The starting design is a nanobody modelled against a BrnT family toxin from Pyrodictiaceae, or possibly one domain of it. Every structure and binding outcome described here comes from computational prediction, not from measurement.

Target sequence: MAACWYSLRVSRHARERMEERRVSLDEVLEALENPVQLVYDEEKDVYLALGVNDVAVVYAARGRVVEIVTVMRRGEYEALVGRLRGRRYRVVY

Starting nanobody: DVQLQASGGGSVQAGGSLRLSCVASQNISDFFIIGWYRQVPGSQRERVALILDKIIKYAGSVEGRFTISRDNAKNSIYLQMNNLKPEDSAVYYCRARGRNIYWGQGTQVTVSS

Backbone model:
């Protein structure tokens, strides 16, 4: 069946952030494969995956598409998750 | 509940080949990352190969000798292992990442000199 597999897409915003932060695709894949923390933001329907390399990846999983929405460093991630504590979110791991 | 069943391990002399298979209890197309790991006693599991979309990655020690593939019709993930070396001896596990992380039971590969 053609088009049955998940596809990976990187949004324009995420590409810009990866260039700005010197984040490689390998670092994104590591965070997706082996997150040390995975948070689900129920309000925006996105996941925040923190990898071991101080890279956090925000992604959406809709249909058969995983879309990288943005990337950030650990400090930015921790600040964001701190703000989510007053909202609907779930720590998956 | 997702189950992954790995098979195809065995004993082989150095230079030989083996093909590992992993059958999932649900469509493997429902996972966005699939791969193979291996573990020798006393060590951490190490990644051998992974597929995400069009991206395929291998551990440096197996690149050029191992090939990961998938077959949606058979709901299976494969690892073709050629030119096997004694240092490839390990328990091999398939792994899938979807909403959660799922591990198969291991299959033993033993490569003798």
């Amino acid at each position: 069946m053609a088009a049955c597999w998940y596809s990976l897409r990187v949004s324009r915003h995420a590409r810009e952030r990866m260039e700005e932060r010197r984040v490689s695709l390998d670092e994104v894949l590591e965070a997706l494969e082996n997150p040390v923390q995975l948070v689900y933001d129920e309000e925006k329907d996105v996941y925040l995956a923190l990898g071991v390399n101080d890279v956090a990846v925000v992604y959406a999983a809709r249909g058969r598409v995983v879309e990288i929405v943005t990337v950030m460093r650990r400090g930015e991630y921790e600040a964001l998750v701190g703000r989510l504590r007053g909202r609907r979110y779930r720590v998956v791991y | 509940d997702v189950q992954l069943q790995a098979s195809g391990g065995g004993s082989v002399q150095a230079g030989g080949s083996l093909r590992l298979s992993c059958v999932a209890s649900q469509n493997i197309s429902d996972f966005f990352i699939i791969g193979w790991y291996r573990q020798v006693p006393g060590s951490q599991r190490e990644r051998v190969a992974l597929i995400l979309d069009k991206i395929i990655k291998y551990a440096g020690s197996v690149e050029g000798r191992f090939t990961i593939s998938r077959d949606n019709a058979k709901n299976s993930i494969y690892l073709q292992m050629n030119n096997l070396k004694p240092e490839d001896s390990a328990v091999y596990y398939c792994r899938a990442r979807g909403r959660n992380i799922y591990w198969g039971q291991g299959t033993q590969v033993t490569v003798s000199s």

Numbering is sequential along each chain, with no antibody scheme. The binder's CDR1 lies against the target's C4, W5 and Y6, reaches Y59, R64 and V66, and touches the helix carrying L32 and E33. CDR2 meets the strand at target S7 and L8, along with D26 and L29 on the helical face. CDR3 hydrogen-bonds around the helix end and rests on target Y93. The framework takes part too: binder Y37 and R47 both engage target E33, while R70 and N72 lie against target W5.

Each candidate carries substitutions in the binder and is compared with its parent, the best design so far.

## Candidate 1: positions 28 and 32

I28->L changes a contact with target W5, and F32->L replaces a ring lying against target Y6, Y59 and V66. Predicted affinity decreases relative to the parent. Binder L28 still meets W5, while binder L32 keeps Y6 and V66 but misses Y59. Leucine may fill this aromatic patch less well, though neither substitution is tested alone.

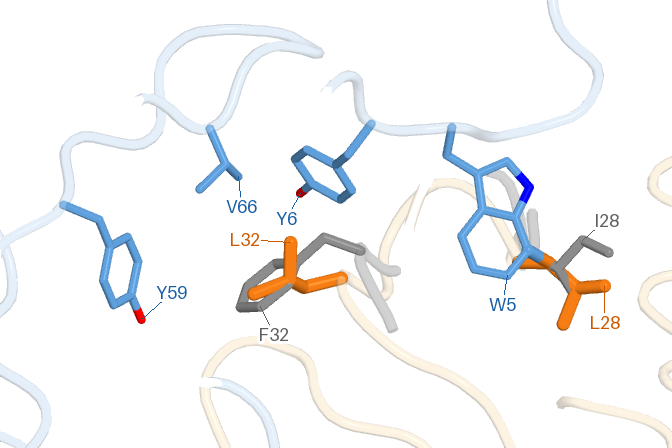
F32->L and I28->L near target W5, Y6, Y59 and V66, with old side chains gray, new ones orange and target residues blue. Each close-up shows one of several predicted models, with close polar atoms joined by dashes; the text counts only contacts that most of the models share.

## Candidate 2: positions 33, 53 and 57

This candidate combines I33->Y, D53->N and K57->Y. In the parent, I33 touches target L32 and E33, D53 sits against target S7 and hydrogen-bonds to the L8 backbone, and K57 forms a salt bridge with target D26. The predicted effect on affinity is severely detrimental. No reliable binding pose emerges, so the new contacts are unknown. The loss of charged side chains and the added bulk at 33 are both possible causes.

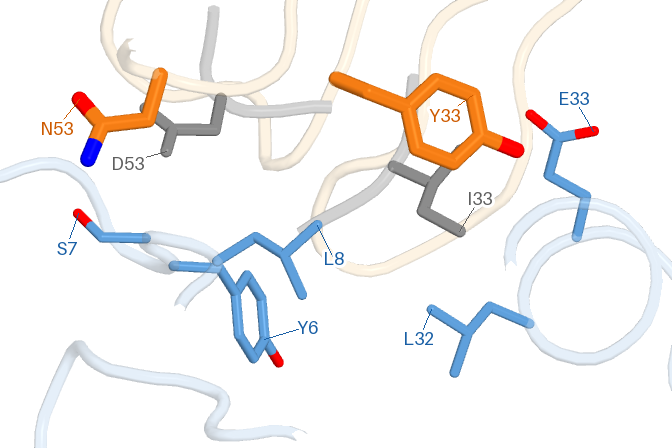
D53->N and I33->Y beside target S7, L8, L32 and E33.

## Candidate 3: positions 32, 50 and 97

F32->L returns, joined by L50->F and R97->P. F32 occupies the target's aromatic patch, L50 only grazes target E33, and R97 hydrogen-bonds to target Y59 and the backbone of target L32. Computed affinity stands far below the parent's, and the binder cannot be placed with confidence. Proline cannot donate the hydrogen bonds that arginine does, which may account for part of the drop.

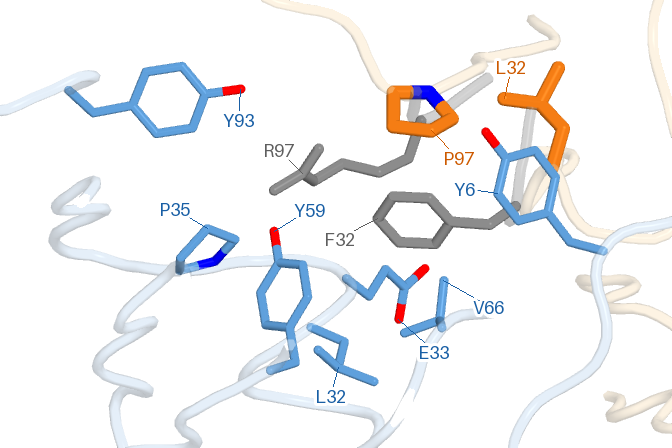
R97->P and F32->L, overlaid on the parent's pose, near target Y6, L32, Y59 and V66.

## Candidate 4: positions 32 and 55

F32->I replaces the ring next to target Y6, Y59 and V66, and I55->Q replaces the side chain resting on target L29. Under these substitutions, the interface is expected to become much weaker. The pose is uncertain. A smaller residue at 32 and a polar one at 55 could each cost hydrophobic packing, but their shares cannot be separated.

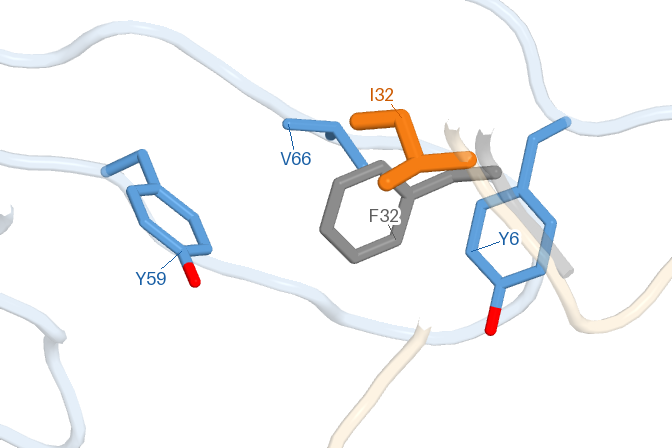
F32->I, overlaid on the parent's pose, with target Y6, Y59 and V66.

## Candidate 5: position 33

I33->L alters the residue lying against target L32 and E33. The thing to know about this substitution is that it strengthens the predicted interaction, so the candidate becomes the parent. Leucine touches the same residues, and the contacts alone do not explain the gain. It has the same size as isoleucine but branches farther from the backbone, which may fit the helix surface better.

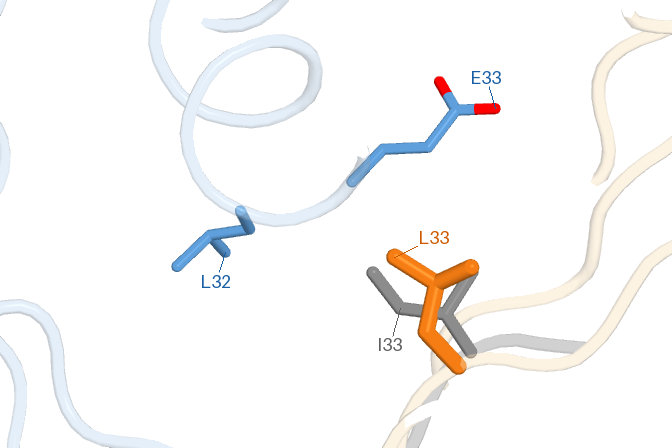
I33->L against target L32 and E33.

## Candidate 6: positions 28 and 101

I28->V shortens a side chain on target W5, and I101->M changes the one on target Y93. Predicted affinity is maintained at about the parent's level. V28 keeps W5, M101 reaches target P35 as well as Y93, and binder Y37 gains a hydrogen bond to target N34. The added contacts bring no clear net benefit, and the parent is unchanged.

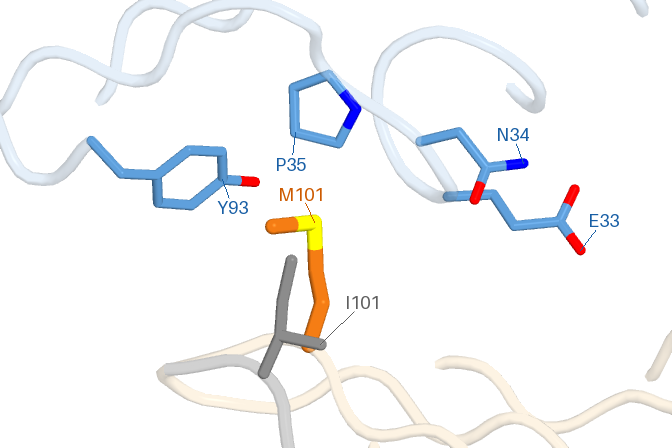
I101->M near target N34, P35 and Y93.

## Candidate 7: positions 34 and 100

I34->V changes a residue with no consistent target contact, and N100->G removes a side chain that just brushes target V92. The computed effect on affinity is beneficial, and both substitutions carry forward. Neither new residue holds a steady contact, but binder I101 now reaches target P35. The gain may be indirect, with glycine letting CDR3 settle differently or valine adjusting the binder's own packing.

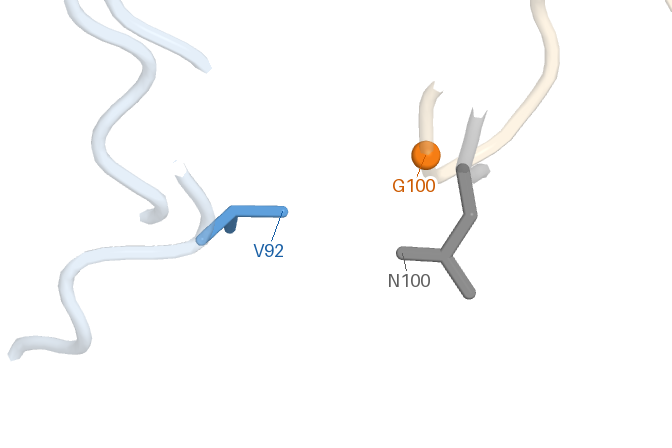
N100->G near target V92.

## Candidate 8: position 57

K57->Q takes the positive charge from the residue that forms a salt bridge with target D26. Modelled affinity stands below the parent's. Q57 still reaches D26, now through a hydrogen bond. A neutral amide apparently cannot make up for the lost attraction between opposite charges.

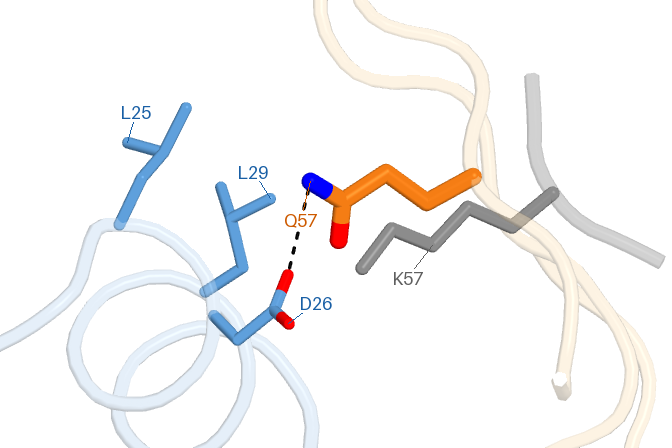
K57->Q beside target L25, D26 and L29.

## Candidate 9: positions 29 and 30

S29->F and D30->R alter neighbours in CDR1. S29 touches target C4 and W5 and makes a backbone hydrogen bond to target R64, with which D30 forms a salt bridge. Under this pair, the interface is predicted to become far weaker. F29 spreads over target A3, C4, W5 and R64, and binder V34 picks up W5. However, the backbone bond and salt bridge are gone, and R30 only skims target Y6. Placing a positive charge near R64 is a plausible cause, though F29 may also contribute.

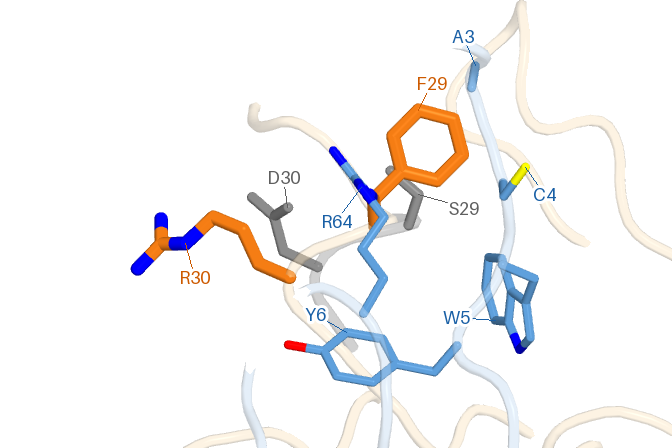
S29->F and D30->R among target A3, C4, W5, Y6 and R64.

## Candidate 10: position 33

L33->F enlarges a residue that, in the current parent, rests on target E33. The prediction is that this weakens the interaction. F33 touches target L32 as well as E33, and binder F32 gains target A61. Meanwhile binder D53 loses its packing against target L8, and I55 loses target L29. The ring seems to fit only at the expense of CDR2's seating.

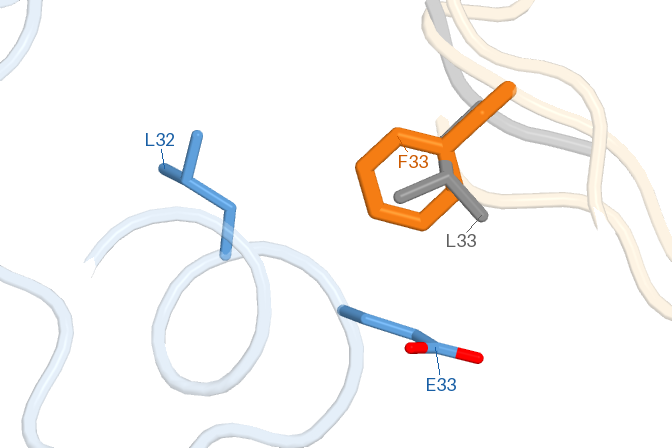
L33->F against target L32 and E33.

## Candidate 11: positions 29 and 55

S29->W replaces the serine beside target C4 and W5, and I55->F replaces the isoleucine on target L29. Expected affinity decreases relative to the parent. W29 keeps W5 and the backbone bond to target R64 but loses C4. F55 trades L29 for target L8 and L25, and binder N72 gains a hydrogen bond to W5. Either ring may be too bulky to preserve the original fit.

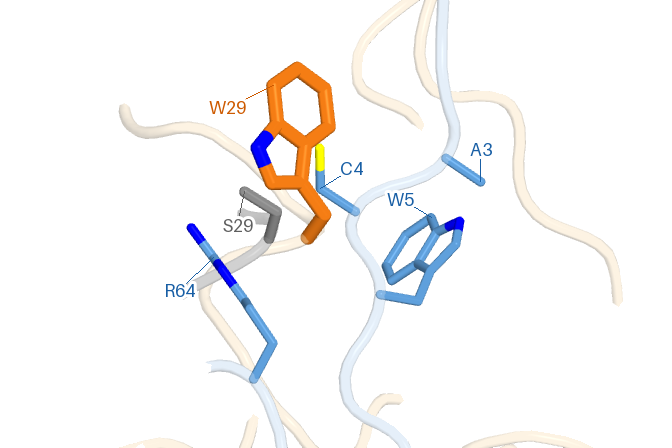
S29->W near target A3, C4, W5 and R64.

## Candidate 12: position 97

R97->P, now on its own, replaces the arginine bonded to target Y59 and the backbone of target L32. Its predicted effect on affinity is detrimental. P97 rests on target E33 and makes neither bond. Binder I101 loses target P35 and I55 shifts from target L29 to L25, while L33 regains target L32 and N72 bonds to target W5. The missing arginine bonds probably matter, and proline may also reshape CDR3.

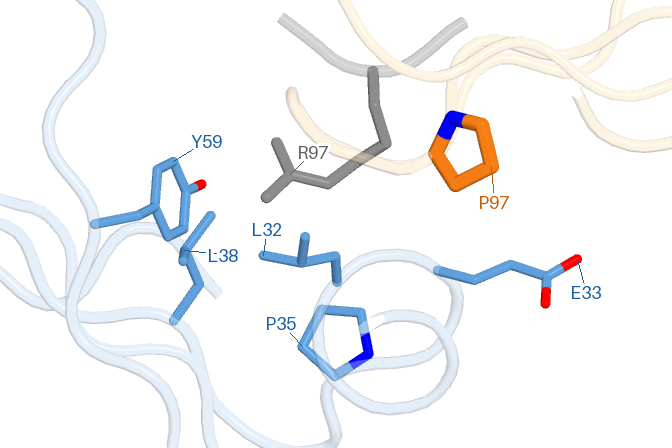
R97->P near target L32, E33, P35 and Y59.

## Candidate 13: positions 28, 29 and 101

I28->V and I101->M reappear, this time with S29->M. In the parent, I28 touches target W5, S29 touches C4 and W5, and I101 touches P35 and Y93. Predicted affinity stands above the parent's, and all three carry forward. V28 and M101 keep those contacts, while M29 adds target A3 and retains the backbone bond to R64. Binder I55 also gains target L25, and K57 gains target L29.

The other two substitutions made little difference together in candidate 6, so M29 is the likeliest source of the gain, although the parent has since changed. Its flexible chain may follow this target loop more easily than a ring does.

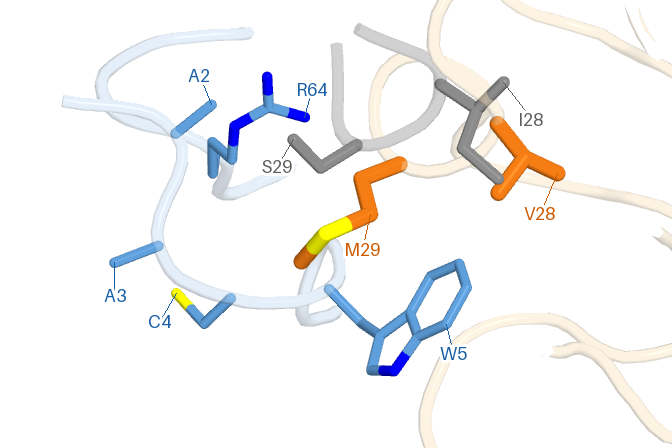
S29->M and I28->V beside target A3, C4, W5 and R64.

## Candidate 14: positions 53 and 97

D53->R reverses the charge of a residue that touches target S7 and L8 and bonds to the L8 backbone. R97->Y replaces the arginine bonded to target L32 and Y59. Under these substitutions, the modelled interface becomes much weaker, and no dependable pose is found. Both hydrogen-bonding sites probably depend on side-chain length and geometry, so either change could be responsible.

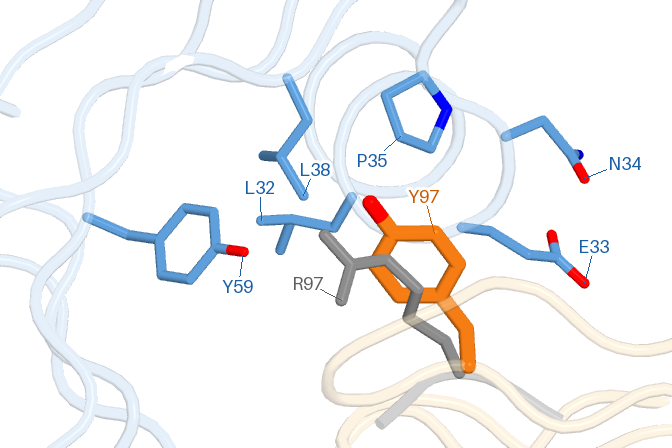
R97->Y, overlaid on the parent's pose, near target L32, E33 and Y59.

## Candidate 15: position 33

L33->F is tried again in the updated parent, where leucine still lies against target E33. Here it greatly weakens the predicted interaction. F33 again touches target L32 and E33, and binder I55 loses target L25. As in candidate 10, the larger residue appears to disturb CDR2, though the contacts do not explain the steeper drop.

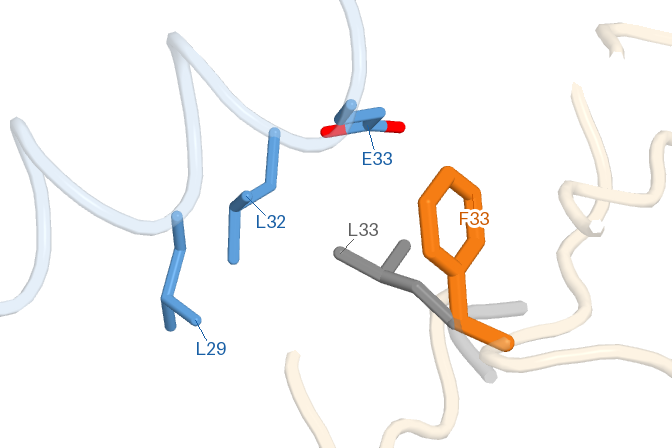
L33->F beside target L29, L32 and E33.

## Candidate 16: positions 30, 32 and 33

D30->E lengthens the salt-bridge partner of target R64, F32->L replaces the ring now on target Y6 and V66, and L33->G removes the side chain on target E33. Predicted affinity decreases sharply, and the binder's placement is unreliable. Glutamate keeps the charge, so lost packing at 32 and 33 is a reasonable but unproven explanation.

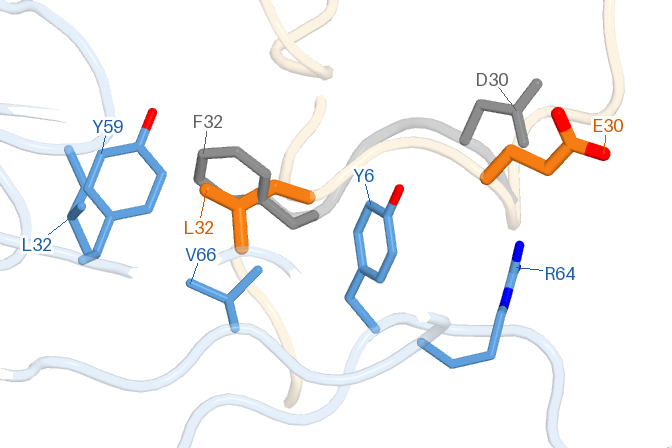
F32->L and D30->E near target Y6, Y59, R64 and V66.

## The resulting design

The best design overall is candidate 13, which carries I28->V, S29->M, I33->L, I34->V, N100->G and I101->M. Its predicted binding is far better than that of the starting design, and its interface is modelled with confidence.

Final nanobody: DVQLQASGGGSVQAGGSLRLSCVASQNVMDFFLVGWYRQVPGSQRERVALILDKIIKYAGSVEGRFTISRDNAKNSIYLQMNNLKPEDSAVYYCRARGRGMYWGQGTQVTVSS

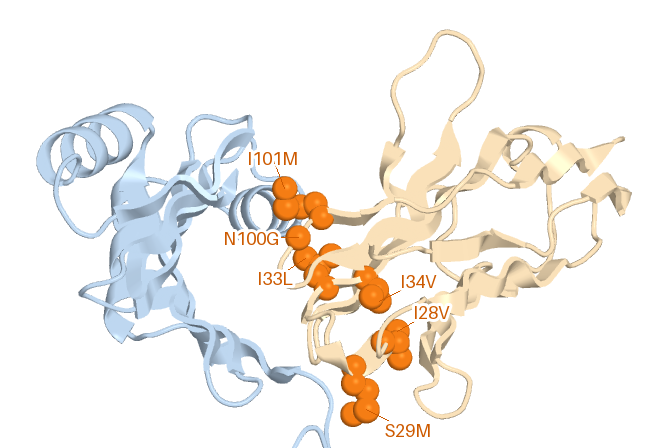
The final complex, with the target pale blue, the binder pale orange and side chains that differ from the start as orange spheres.

## What this target wants

The predictions favor medium-sized, non-aromatic hydrophobic side chains at several binder positions: methionine at 29 along target A3 to W5, leucine at 33 on target E33, and isoleucine at 55 on target L25 and L29. They favor keeping the ring of F32 against target Y6 and V66, although it is only ever replaced alongside other residues. Positions 28 and 101 appear to tolerate modest hydrophobic swaps, and V34 and G100 are favored as a pair.

Among polar contacts, the clearest predicted preferences are for binder K57 opposite target D26 and for R97 bonding to target Y59 and the L32 backbone. Keeping D30 opposite target R64 and D53 at the target L8 backbone is also favored, on evidence from combined substitutions. Binder Y37, R47 and R95 converge on target E33 in the final model, but their importance is untested.

The predictions argue against phenylalanine at 33, loss of charge at 57 and proline at 97. Less firmly, they argue against rings at 29 or 55 and charge reversals at 30 or 53. They favor added packing where it leaves the existing salt bridges, hydrogen bonds and CDR2 contacts in place.